The starting design is an 83-residue minibinder that lays its second helix across a largely helical face of its target, a PIN domain-containing protein from Alicyclobacillaceae. All structures and binding effects described here are computed, not measured.

Target: MGLSNSFQGIRRIALDTNCFIYYIEGSPWSEQLGAIFSSIETGEISGVTSSITLLETLAQPIRQKKRHLADLYRQTVMQFPHLTLREVDTKIAYRSAELRADYPFLKSPDAIQLATGLIEEASAFLTNDVRIPDIEMQGLRIIRFEEL

Starting design: DEEDIAEALPEVANSRRFRIMFRFKLFEFIDELEDRGGDATPDEIIELLIRFVEEIMEAFPGLLFPRLARRARRREEEEEEED

Here is the predicted structure of the unmutated complex.
Amino acid sequence: MGLSNSFQGIRRIALDTNCFIYYIEGSPWSEQLGAIFSSIETGEISGVTSSITLLETLAQPIRQKKRHLADLYRQTVMQFPHLTLREVDTKIAYRSAELRADYPFLKSPDAIQLATGLIEEASAFLTNDVRIPDIEMQGLRIIRFEEL
Amino acid sequence: DEEDIAEALPEVANSRRFRIMFRFKLFEFIDELEDRGGDATPDEIIELLIRFVEEIMEAFPGLLFPRLARRARRREEEEEEED
Repeated sequence: MGLSNSFQGIRRIALDTNCFIYYIEGSPWSEQLGAIFSSIETGEISGVTSSITLLETLAQPIRQKKRHLADLYRQTVMQFPHLTLREVDTKIAYRSAELRADYPFLKSPDAIQLATGLIEEASAFLTNDVRIPDIEMQGLRIIRFEEL
Repeated sequence: DEEDIAEALPEVANSRRFRIMFRFKLFEFIDELEDRGGDATPDEIIELLIRFVEEIMEAFPGLLFPRLARRARRREEEEEEED
């Protein structure tokens, strides 16, 4: 597969939790995600994700008492070059509430990740979750893994 | 042929993606050994190791397998050194 042109004009991309899971654990999409993360690593684009990415990636390895796996997830998310880990503050929470009001089926973790992308001024949101609504009219383009 | 493949392997092994995924798979392998409480037989350890290798090759199929799969068709005429 050649490199996708779907990322032309994108300077900052928001990443949901599954982007990190598939990148770290390997998946059918791992090569495509590898290209995105490589672009973030070099600074060609910048990345952003919510601190709930830590909650969602760490809960299982912590429950299973697999500390070195939890450390790998934490280090990857917290130390990746040109990646902003945005805290869920009141501004994010309020924006998340607005998203859920507009899209009632949207679950809180998804709303928080989307709000994070909007507040951090990302132009794209990368996800494999088909339930995420199309909100491109708000300046955030939803990119699916199959578009990579 | 072999020179081209060998040069590509070091570059991939230095990539951040490879190092992270390799560590993930390695830690899963180690954790599974620990979950067996040191009672794993040599055959069970070998089985886990084979699965670890298979998962790495699945994640990097074009790089780890090109020397074995793609070069298999040239092997009768090409250099003999193993990967």

At one end of the interface, binder Arg16 and Arg17 make polar contacts. In the middle, binder Ile20 and Phe24 cover a hydrophobic patch that includes target Tyr23, Ile24, Leu69 and Leu72. At the other end, binder Phe27 and Asp31 meet target His68. Each mutant is built on and compared with the reference, the best design so far.

We begin with phenylalanine in place of Arg16. Of the two designs, the reference is predicted to be by far the better binder. The arginine forms a salt bridge with target Glu41 and lies against target Phe80 and Pro81. A phenyl ring cannot pair with the glutamate, which may be why the mutant has no reliable bound position.

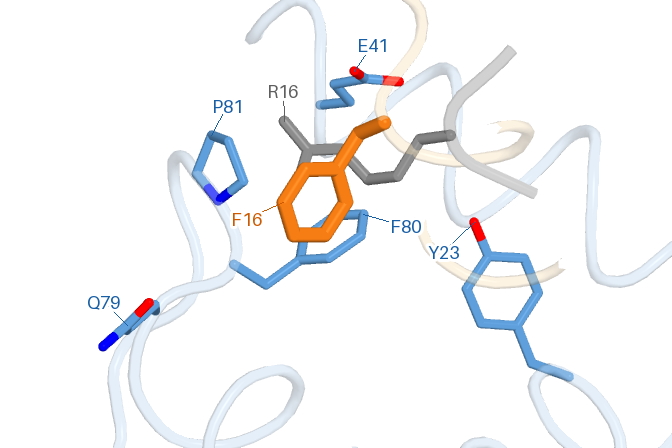
Phenylalanine (orange) in place of Arg16 (gray), with target Glu41, Phe80 and Pro81 in blue. Only one of the repeated predictions is pictured each time, with dashes for its possible hydrogen bonds; only those that persist from model to model count as bonds in the text.

Once tyrosine stands in place of Arg17, predicted binding becomes much weaker. The arginine touches target Tyr23 and hydrogen-bonds to the backbone of target Ser30. The mutant's placement is uncertain, but a rigid ring probably cannot reproduce that bond.

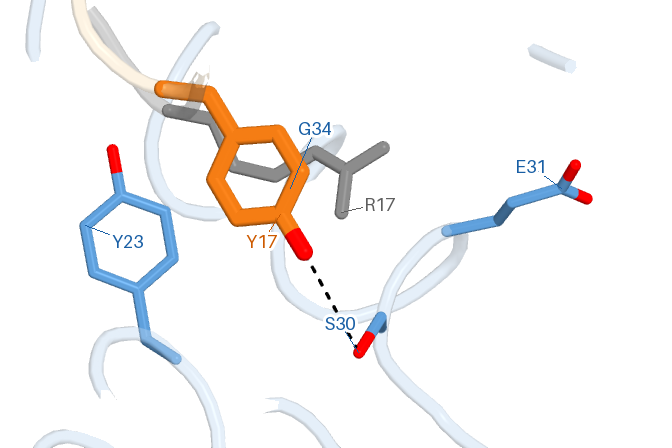
Tyrosine in place of Arg17, near target Tyr23 and Ser30.

Glutamate in place of Lys25 is predicted to be detrimental. The lysine donates a hydrogen bond to the backbone of target Glu25. A carboxylate cannot do this and may be repelled by that acidic residue; no dependable complex emerges.

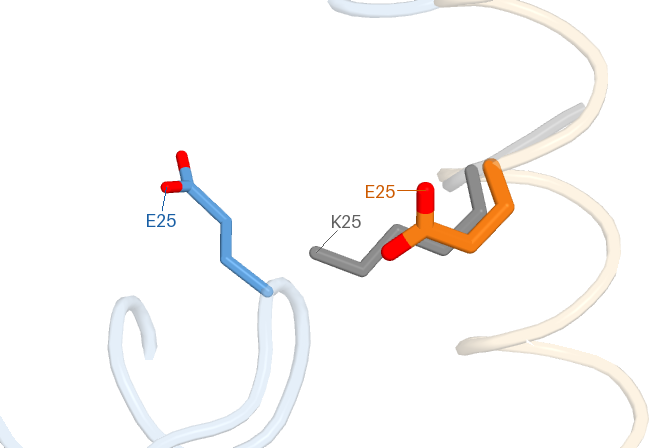
Glutamate in place of binder Lys25, beside target Glu25.

Isoleucine in place of Asp31 signals a possible large loss of predicted affinity. The aspartate rests against target Lys66 and hydrogen-bonds to target His68. Isoleucine offers neither charge nor an acceptor, a plausible reason why the mutant does not dock convincingly.

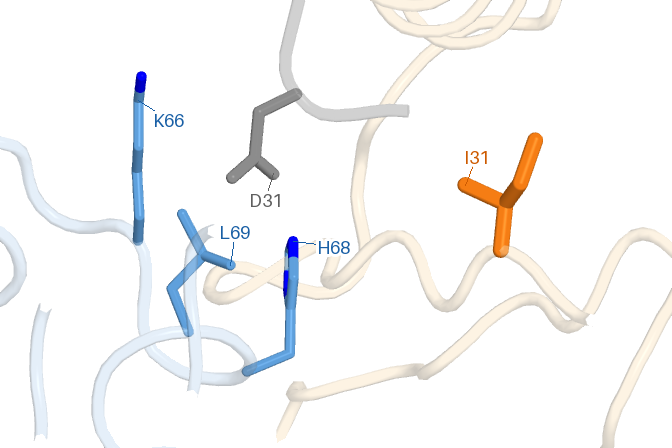
Isoleucine in place of Asp31, laid onto the reference pose, with target Lys66, His68 and Leu69.

Between the reference and a mutant with phenylalanine in place of Ile20, the prediction favors the reference. The isoleucine fits against target Tyr23 and Ile24. With phenylalanine the binding arrangement is unclear, perhaps because the ring is too large for this spot.

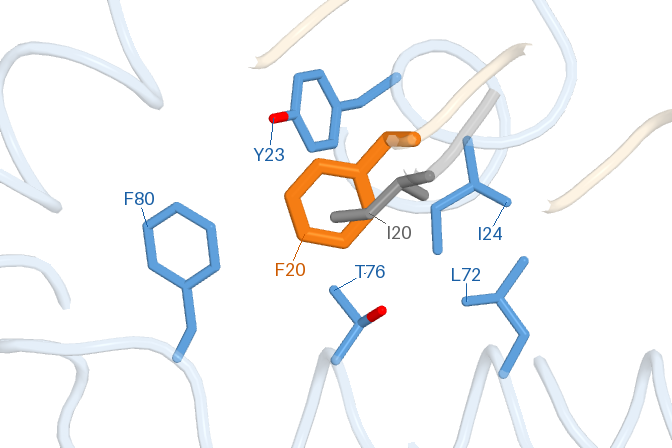
Phenylalanine in place of Ile20, among target Tyr23, Ile24 and Leu72.

With asparagine in place of Asp35, modelled binding becomes neither tighter nor weaker. The aspartate only grazes target Lys66, and the asparagine makes no lasting contact, so this peripheral charge seems dispensable.

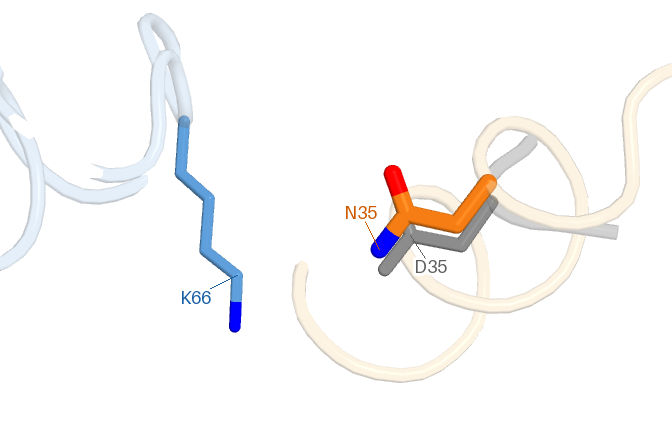
Asparagine in place of Asp35, with target Lys66.

Serine in place of Arg17, together with tyrosine in place of Phe24, is predicted to be neutral. Serine trades the bond to the target's Ser30 backbone for one to target Tyr23. Tyrosine keeps the phenylalanine's target neighbors, Ile24, Glu25, Leu69, Leu72 and Tyr73, while binder Met21 leaves target Gly26. Both mutations may be tolerated, or their effects may cancel. The starting design remains the reference.

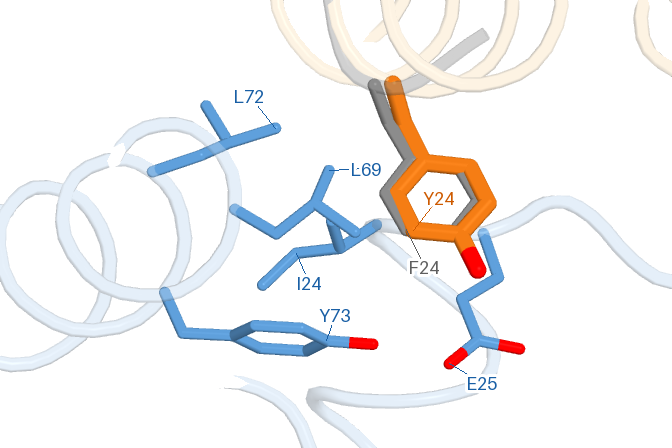
Tyrosine in place of Phe24, among target Ile24, Glu25, Leu69, Leu72 and Tyr73.

Glutamine in place of Arg17 signals a possible gain in predicted affinity. It keeps the arginine's contacts and adds a hydrogen bond to the backbone of target Tyr23, although binder Ile20 loses touch with that residue. An amide, able both to donate and to accept, seems well suited to this exposed backbone. This mutant becomes the reference.

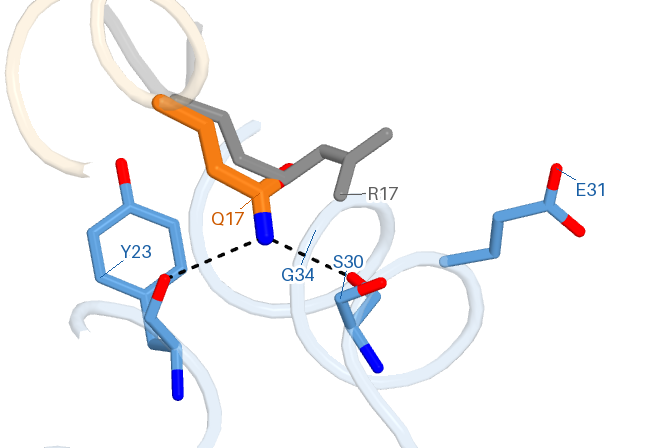
Glutamine in place of Arg17, near target Tyr23 and Ser30.

Set against a mutant with tryptophan in place of Arg23 and methionine in place of Phe27, the reference is the better predicted binder. Methionine preserves the contacts with target His68 and Leu69, but tryptophan only brushes target Leu72, on which the arginine rests. That looser fit may matter, though neither mutation is tested alone.

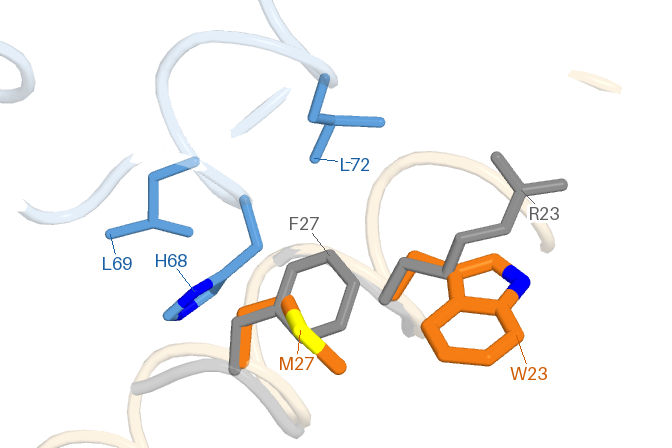
Tryptophan in place of Arg23 and methionine in place of Phe27, with target His68, Leu69 and Leu72.

Once we have tryptophan in place of Ile20 and serine in place of Met21, the binder is expected to be far weaker. In the reference, Ile20 contacts target Ile24 and Leu72, while Met21 skims target residues 24 to 26. The mutant cannot be placed reliably. Crowding at position 20 would agree with the phenylalanine result, but serine may contribute.

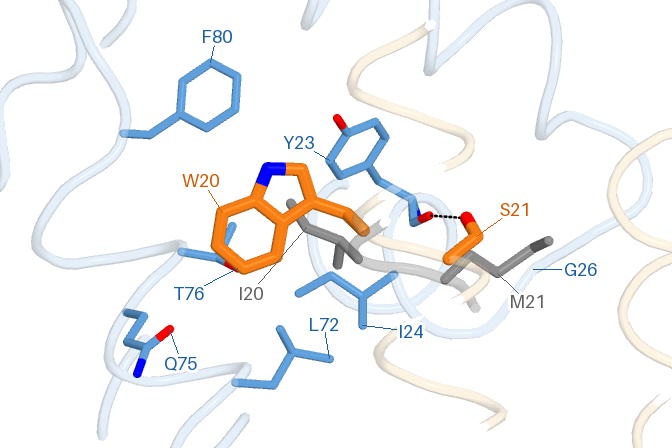
Tryptophan in place of Ile20 and serine in place of Met21, with target Tyr23, Ile24, Gly26 and Leu72.

Leucine in place of both Ile30 and Pro61 is computed to be beneficial. Neither position holds a target contact before or after. Elsewhere, binder Pro66 now meets target Glu31 and binder Arg70 forms a salt bridge with it, while binder Gln17 loses its bond to the target's Tyr23 backbone. The effect looks indirect: removing a proline might settle the third helix, though the pair cannot be separated. Both mutations enter the reference.

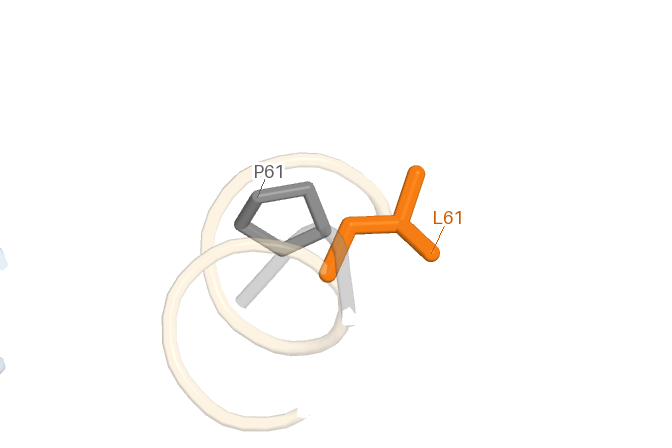
Leucine in place of Pro61, with no target residue close enough to draw.

Leucine in place of Gln17 points to a possible steep drop in predicted affinity. The glutamine touches target Tyr23 and bonds to the target's Ser30 backbone. Leucine cannot make that bond and leaves the docking uncertain, suggesting that this site needs a polar group.

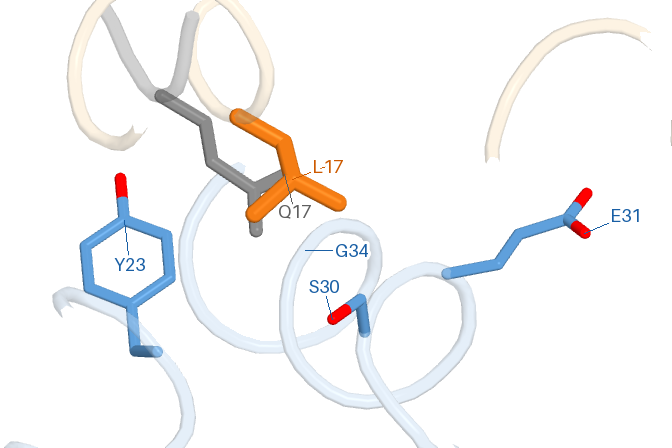
Leucine in place of Gln17, near target Tyr23 and Ser30.

Of the reference and a mutant with leucine in place of Arg23 and alanine in place of Phe27, neither is predicted to bind better. Leucine still covers target Leu72; alanine keeps target His68 but loses target Leu69. Binder Leu30 gains contact with that histidine and binder Asp31 bonds to the backbone of target Arg67 and His68, while binder Lys25 loses its backbone bond. Gains and losses apparently balance, and the reference stays.

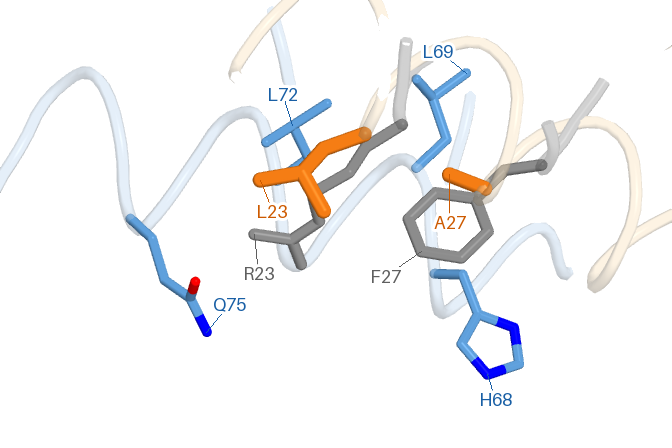
Leucine in place of Arg23 and alanine in place of Phe27, with target His68, Leu69 and Leu72.

With leucine in place of Ile20 and isoleucine in place of Leu63, modelled binding becomes weaker. Residue 20 shifts from target Ile24 to Tyr23, residue 63 loses a faint contact with target Glu31, and binder Phe24 leaves target Leu72. Altered branching may disturb the central packing, though either mutation could be responsible.

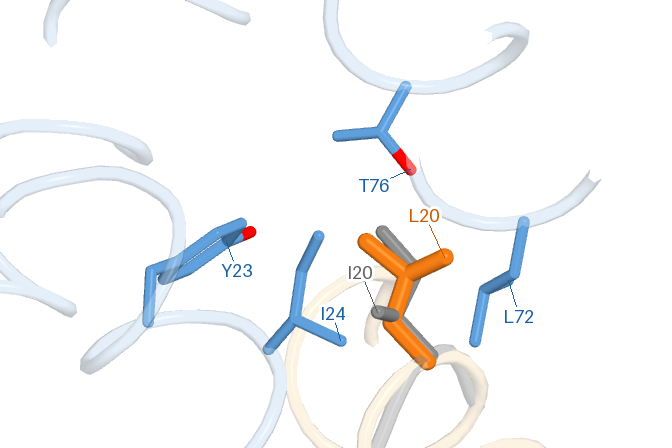
Leucine in place of Ile20, among target Tyr23, Ile24 and Leu72.

Lysine in place of Gln17, with isoleucine in place of Met21, is predicted to be detrimental. Lysine keeps the glutamine's contacts and adds others with target Ser30 and Gly34, and isoleucine, like methionine, touches target Gly26. The cost may lie elsewhere, as binder Lys25 loses its backbone bond and binder Arg70 its salt bridge.

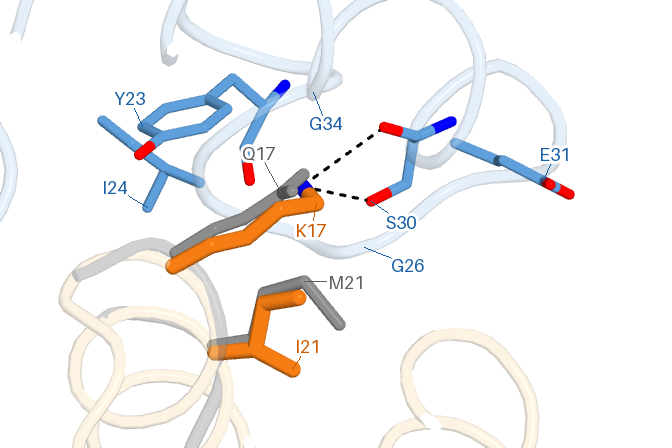
Lysine in place of Gln17 and isoleucine in place of Met21, with target Tyr23, Gly26, Ser30 and Gly34.

Arginine in place of Met21, with alanine in place of Phe27, points to a possible gain in predicted affinity. Where methionine simply touches target Gly26, arginine lies along target Glu25 and Gly26 and hydrogen-bonds to target Ser30 and the backbone of target Tyr23 and Ile24. Alanine again gives up target Leu69, as binder Leu30 reaches target His68 and binder Asp31 the target's Arg67 backbone. Binder Arg23 gains a bond to target Gln75, while binder Lys25 and Pro66 lose their contacts. Since alanine belongs to an earlier neutral pair, arginine is the likelier contributor, but no mutant isolates it. Both are carried forward.

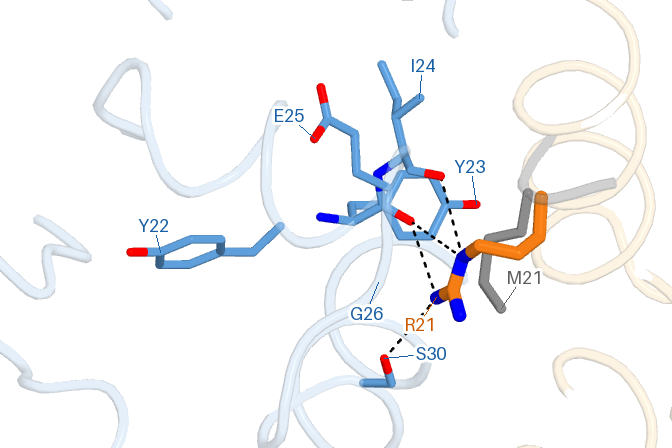
Arginine in place of Met21, with target Tyr23, Ile24, Glu25, Gly26 and Ser30.

Between the reference and a mutant with tyrosine in place of Ala27 and histidine in place of Leu30, the better predicted binder is the reference. Tyrosine reaches beyond target His68 to Leu69 and Leu72, and binder Pro66 regains target Glu31. However, residue 30 now scarcely meets target His68, and binder Asp31 loses its packing there and its bonds to the backbone of target Arg67 and His68. The added packing seemingly fails to repay that loss.

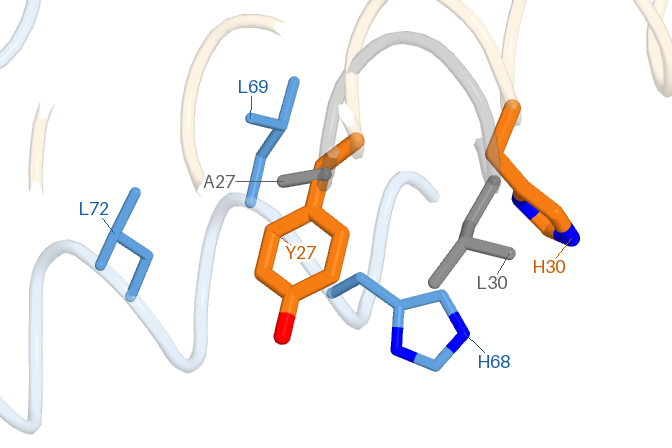
Tyrosine in place of Ala27 and histidine in place of Leu30, with target His68, Leu69 and Leu72.

The best design overall carries Gln17, Arg21, Ala27, Leu30 and Leu61, and is predicted to bind far better than the start, with a confidently modelled interface.

Final design: DEEDIAEALPEVANSRQFRIRFRFKLAEFLDELEDRGGDATPDEIIELLIRFVEEIMEAFLGLLFPRLARRARRREEEEEEED

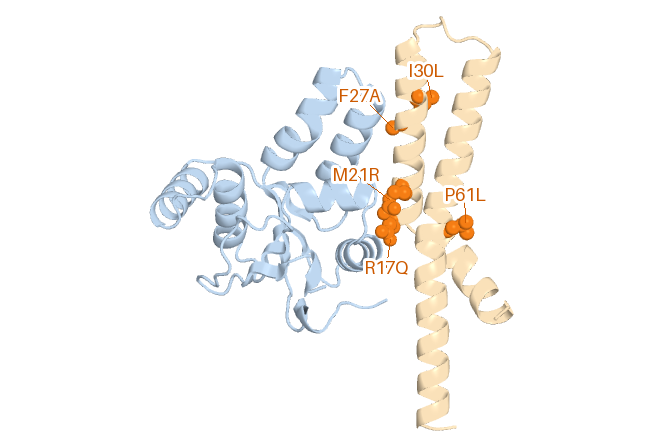
The final complex, with the target pale blue, the binder pale orange and side chains that differ from the start as orange spheres.

The predictions favor a helix with a hydrophobic center and polar anchors on either side. In the center, they favor isoleucine at binder position 20 and an aromatic ring at 24, over the patch around target Ile24. On one side, they favor arginine at 16 for target Glu41, with glutamine at 17 and arginine at 21 for the target backbone around Tyr23 and Ser30. On the other, aspartate at 31 bonds to the backbone of target Arg67 to Leu69, apparently helped by a small residue at 27, with leucine at 30 alongside. From the third helix, binder Arg70 pairs with target Glu31. The changes to avoid are hydrophobic replacements at 16, 17 or 31, bulky rings at 17 or 20, and an acidic residue at 25.